Q: The target is small ribosomal subunit protein bS20 from Erysipelothrix sp.: MAVIASRKKQVRKNVKKTHHNKHLKSSIRTNVNNFNNAVLANDTELAHQAYKEATKLLDKSVSKNVHNKNFVNRKKSALRKAYNELT

The starting antibody Fv, numbered sequentially along each chain, is: VH: EVQLVESGGGLVKPGGSLRLSCAASGFTFSDFHMHWVRQAPGKGLEWVSSITRSGLFKYYADSVKGRFTISRDNSGNSLFLQMNSLRVEDTAVYYCARFPRGGPYPTEEDRSGNWGQGTLVTVSS VL: QSVLTQTPSASGTPGQRVTISCSGSRSNIGAFYVYWFQQFPGAAPQLLIYRNDLRASGVPARFSGSKSDTSASLAISGLRSEDEAHYYCAAADSSLRQIVFGGGTKVTVL

A: All structures and outcomes here are computational, coming from structure prediction rather than an assay.

Q: How would you classify the effect of heavy-chain Y59->L, in CDR-H2, on binding?

A: Predicted binding is greatly decreased. Tyrosine hydrogen-bonds to the backbone of target N36 and rests against L40. Leucine has neither ring nor hydroxyl, and the mutant cannot be placed reliably. The starting design remains the baseline.

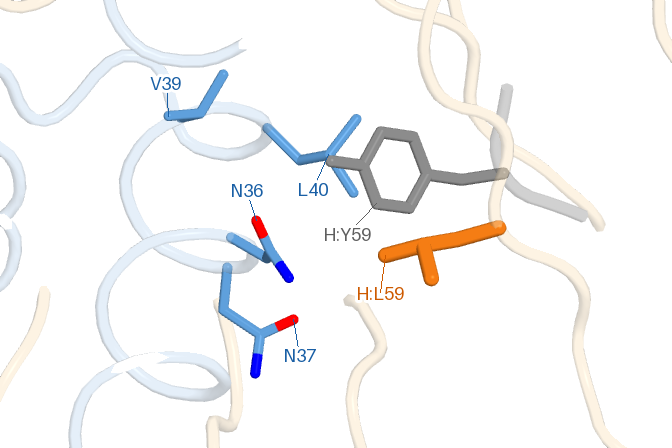
Heavy-chain Y59->L near target N36, V39 and L40, with the old side chain gray, the new orange and target residues blue. These views use one predicted model apiece and draw its polar contacts as dashes; the text goes by what most predictions agree on, which may be fewer bonds.

Q: Would heavy-chain R101->F/G102->Y with light-chain Q98->I be a stronger or weaker candidate?

A: Weaker, the predictions suggest. In CDR-H3, R101 lies against target N42 and G102 bonds to it backbone to backbone, while Q98 in CDR-L3 grazes target L40. The mutant's pose is uncertain, and no single mutation can be blamed.

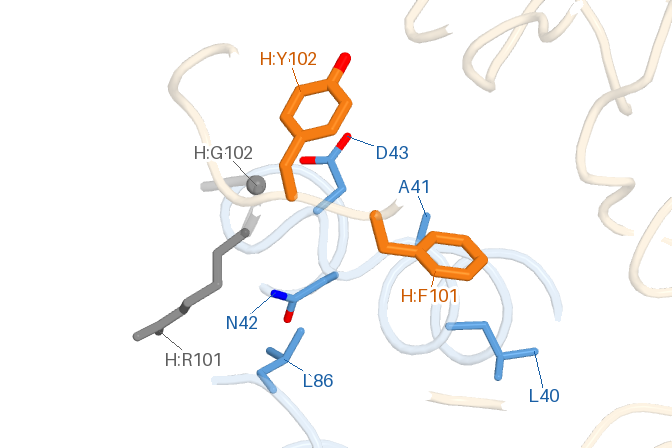
Heavy-chain R101->F/G102->Y near target L40, N42 and D43.

Q: Does heavy-chain L56->Q/R101->T with light-chain F32->K leave binding intact?

A: No, predicted binding is severely impaired. L56 in CDR-H2 touches target K81, R101 touches N42, and F32 in CDR-L1 covers N37, A41 and L46. No dependable pose emerges. Losing hydrophobic surface may matter, but the mutations' effects cannot be separated.

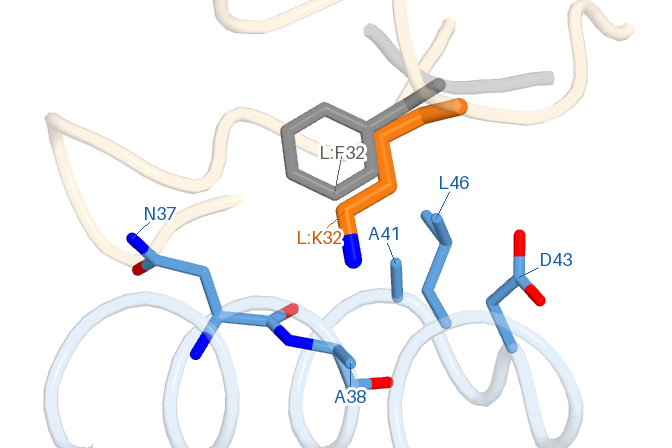
Light-chain F32->K, laid onto the earlier design's pose, near target N37, A41 and L46.

Q: How would you classify light-chain R97->L, in CDR-L3?

A: Predicted binding is about unchanged, so the baseline stays. A hydrogen bond to target N33 gives way to packing against N36 and N37. Heavy-chain Y59 also loses its hydrogen bond, and R101 its contact, so these interactions appear replaceable.

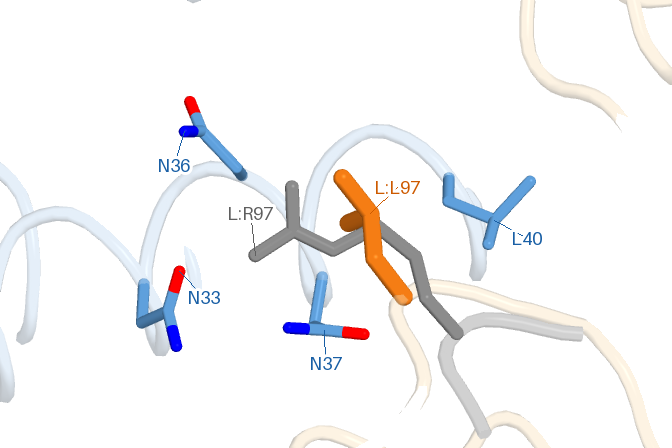
Light-chain R97->L near target N33, N36 and N37.

Q: Is heavy-chain G102->R with light-chain Q98->R/I99->L stronger or weaker?

A: Weaker, as modelled. In CDR-L3, L99 keeps isoleucine's contact with target L40, and R98 only brushes the target. Heavy-chain R102 lacks glycine's backbone bond to target N42, and R101 loses its contact there too. That loosening may explain the drop, though no mutation is isolated.

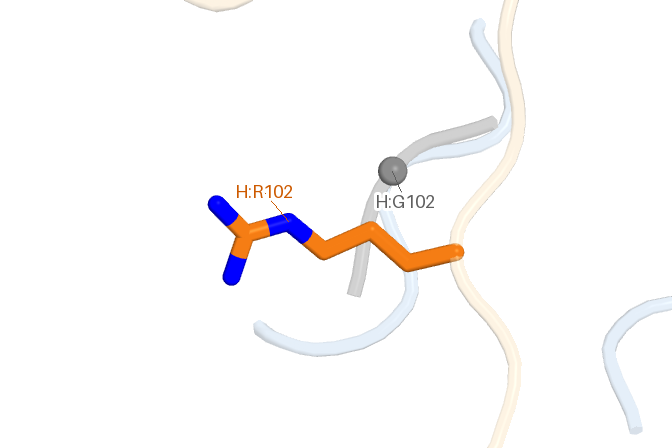
Heavy-chain G102->R, with the old binder laid onto the new pose and no target residue close enough to draw.

Q: Does heavy-chain Y59->F leave binding intact?

A: Yes, predicted binding is essentially untouched, and the baseline stays. The bond to target N36 disappears, but the ring sits against V39 and L40. Given leucine's result, the ring seems to matter more than the hydroxyl.

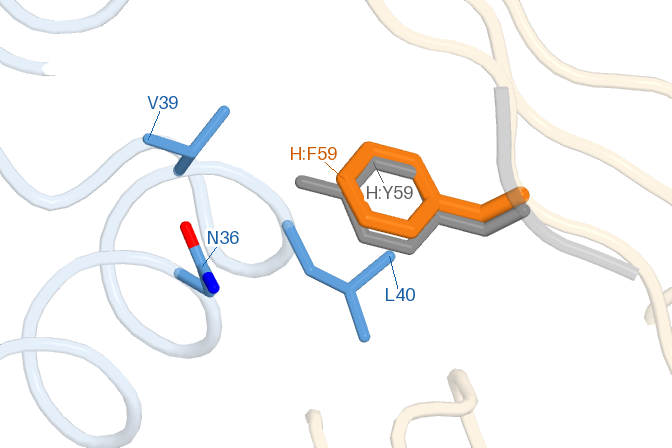
Heavy-chain Y59->F near target N36, V39 and L40.

Q: What is the effect of heavy-chain H33->M, in CDR-H1?

A: Predicted binding is increased, making this the new baseline. Histidine hydrogen-bonds to the backbone of target V39 and touches N42. Methionine gives up that bond but adds contact with L40, while heavy-chain F57 gains V39. A flexible, nonpolar side chain probably suits this hydrophobic patch, even though heavy-chain R53 and light-chain S94 lose hydrogen bonding.

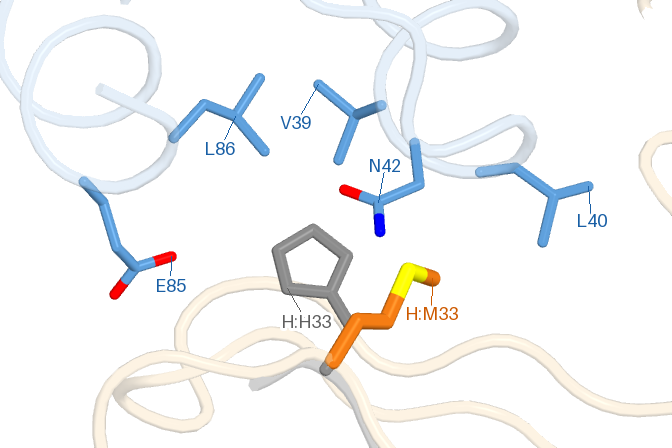
Heavy-chain H33->M near target V39, L40 and N42.

Q: Would light-chain R97->Y be stronger or weaker?

A: Weaker, by prediction. In this baseline, arginine hydrogen-bonds to target N33 and N37. Tyrosine instead leans on N36 and N37, and heavy-chain F57 loses target V39. Leucine made similar contacts without penalty in the earlier baseline, so the contacts don't fully explain this.

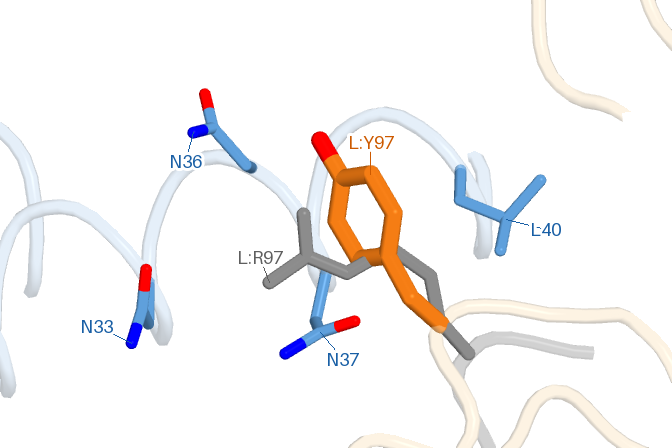
Light-chain R97->Y near target N33, N36 and N37.

Q: Does heavy-chain G55->S/P100->S with light-chain Y33->P leave binding intact?

A: No, it is predicted to impair binding. S100 in CDR-H3 gains a backbone bond to target N42, but S55 in CDR-H2 loses glycine's faint contact with E85. In CDR-L1, proline hardly reaches target D43, where tyrosine rested. Losing that ring is one possible cause.

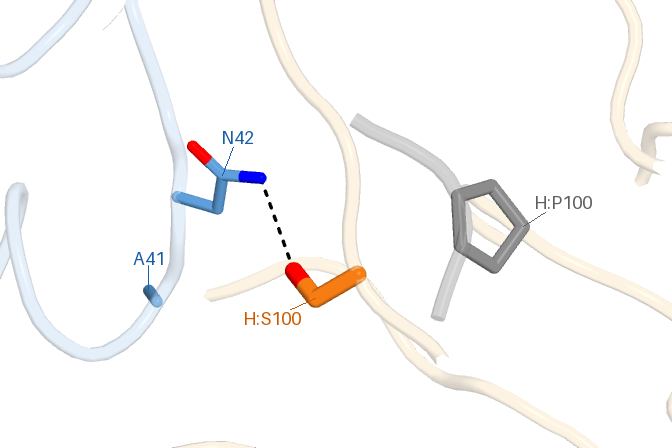
Heavy-chain P100->S near target A41 and N42.

Q: How would you classify heavy-chain R53->K/F57->L with light-chain A92->V?

A: Predicted binding is increased, and all three mutations enter the baseline. In CDR-H2, R53 merely lies against target E85, whereas K53 adds hydrogen bonds involving its own backbone with E85 and its side chain with the T87 backbone. L57 keeps target V39 and A82 but loses F35. The larger V92 in CDR-L3 reaches target L40 as well as A41. The credit belongs to the combination.

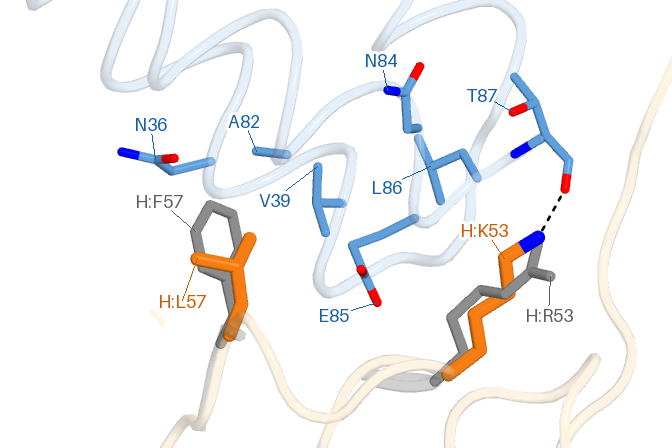
Heavy-chain R53->K/F57->L near target V39, A82, E85 and T87.

Q: Is heavy-chain L56->I stronger or weaker?

A: Neither; it is predicted to be equivalent, so leucine stays. Isoleucine keeps target K81 and E85 and adds A82. Either shape seems able to lie along the nonpolar parts of these residues.

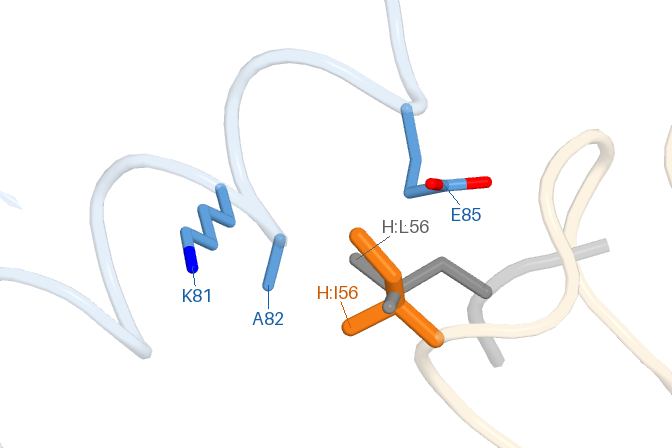
Heavy-chain L56->I near target K81, A82 and E85.

Q: Does heavy-chain G102->H leave binding intact?

A: Yes, and predicted binding improves, so this becomes the baseline. Glycine by now only skims target N42 and T44. Histidine rests against D43, and its backbone hydrogen-bonds to N42 and T44. Heavy-chain P100 also bonds to N42, and R101 reaches T44. Histidine may settle CDR-H3 against this target loop.

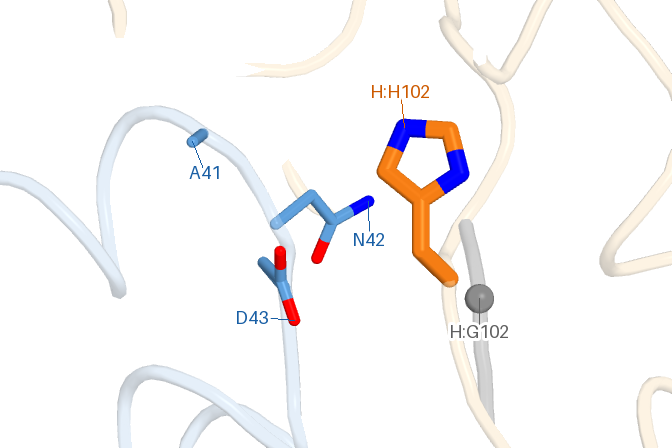
Heavy-chain G102->H near target A41, N42 and D43.

Q: What is the effect of heavy-chain G103->V, next along CDR-H3?

A: Predicted binding is about unchanged, and glycine stays. Both residues only graze target T44, with valine also brushing L86. Nearby contacts shuffle: heavy-chain H102 gains packing with target N42, while R101 loses T44 and P104 loses E45.

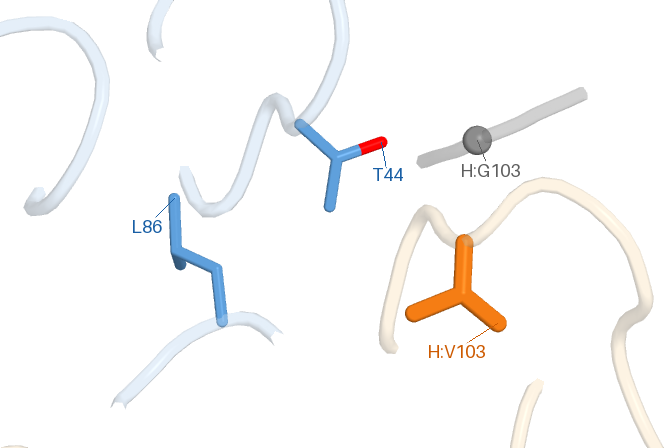
Heavy-chain G103->V near target T44 and L86.

Q: Would heavy-chain L57->I be stronger or weaker?

A: Neither, as modelled, so leucine stays. The contact shifts from target V39 to A82, apparently an even trade between nonpolar partners.

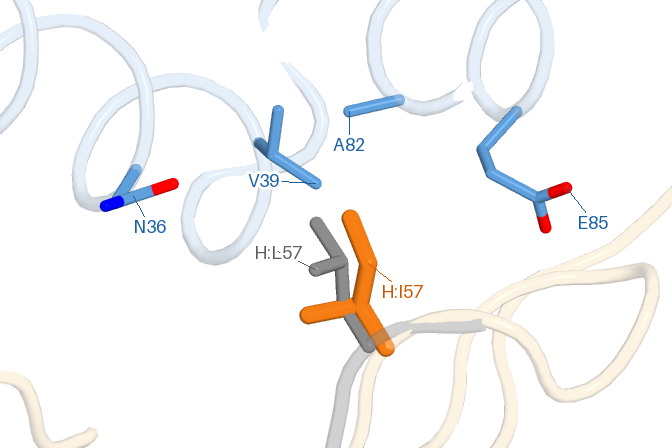
Heavy-chain L57->I near target V39 and A82.

Q: Does heavy-chain S54->R/F99->L/E108->P leave binding intact?

A: Yes, predicted binding is essentially the same, and the baseline holds. In CDR-H2, serine's side-chain hydrogen bond to target E85 becomes a salt bridge, and arginine also bonds to the N84 backbone. In CDR-H3, position 99 stays marginal to target N42, and 108 has no lasting contact either way.

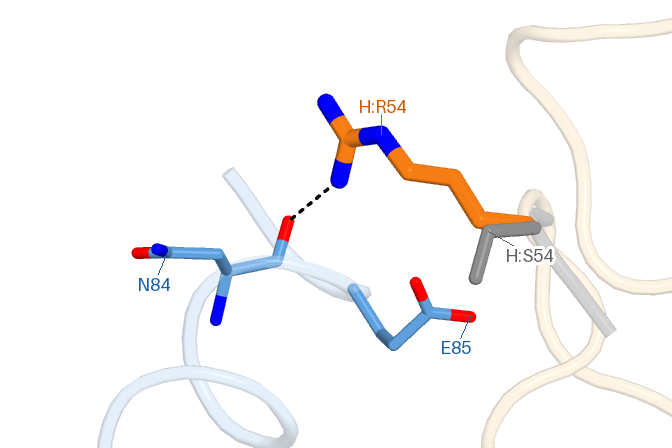
Heavy-chain S54->R near target N84 and E85.

Q: How would you classify heavy-chain S54->R alone?

A: Predicted binding is again about unchanged, so serine stays. The salt bridge forms, and the backbones of heavy-chain G55 and L56 bond to target E85, while K53 loses its backbone bond there. E85 may already be well satisfied by serine and its neighbors.

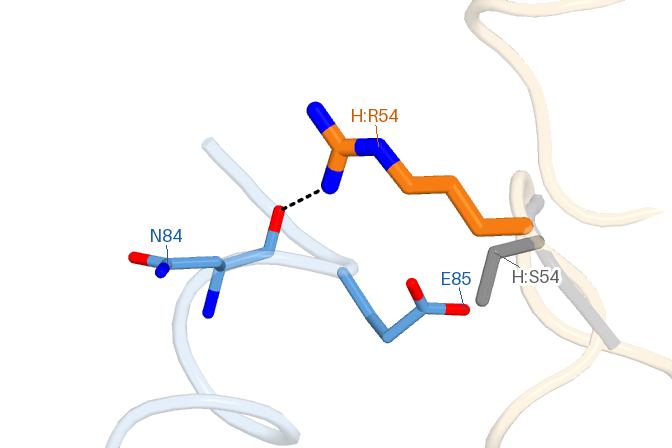
Heavy-chain S54->R alone, near target N84 and E85.

Q: Which design is best overall?

A: The one carrying heavy-chain H33->M/R53->K/F57->L/G102->H and light-chain A92->V. It is predicted to bind far better than the start, with a confidently modelled interface: VH: EVQLVESGGGLVKPGGSLRLSCAASGFTFSDFMMHWVRQAPGKGLEWVSSITKSGLLKYYADSVKGRFTISRDNSGNSLFLQMNSLRVEDTAVYYCARFPRHGPYPTEEDRSGNWGQGTLVTVSS VL: QSVLTQTPSASGTPGQRVTISCSGSRSNIGAFYVYWFQQFPGAAPQLLIYRNDLRASGVPARFSGSKSDTSASLAISGLRSEDEAHYYCAAVDSSLRQIVFGGGTKVTVL

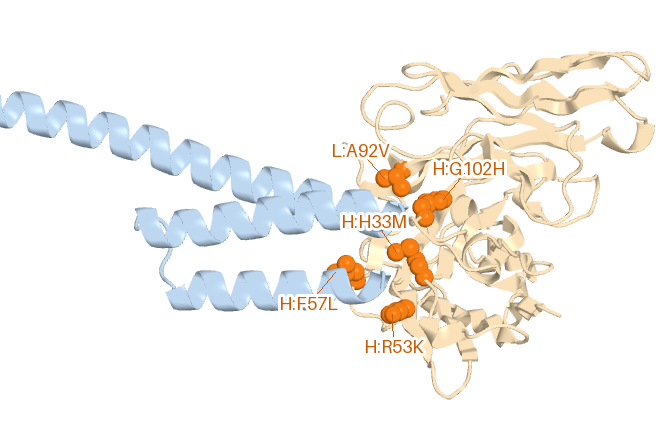
The final complex, with the target pale blue, the binder pale orange and side chains that differ from the start as orange spheres.

Q: What does this target want from a binder?

A: The predictions favor nonpolar cover over target V39, L40 and A41: methionine at heavy-chain 33, leucine or isoleucine at 57 and an aromatic ring at 59, supported by light-chain F32, V92 and I99.

They also favor hydrogen bonds on either side of that patch. Heavy-chain T52, K53 and S54 hold target E85, with leucine or isoleucine alongside at 56, and an added salt bridge brings no clear gain. Histidine at heavy-chain 102 suits target N42 to T44, while light-chain Y33 meets D43 and R51 pairs with E45.

The predictions argue against leucine at heavy-chain 59 and tyrosine at light-chain 97. Replacing light-chain F32, Y33 or heavy-chain R101, or putting tyrosine or arginine at heavy-chain 102, also looks risky, though that evidence comes only from combined mutations.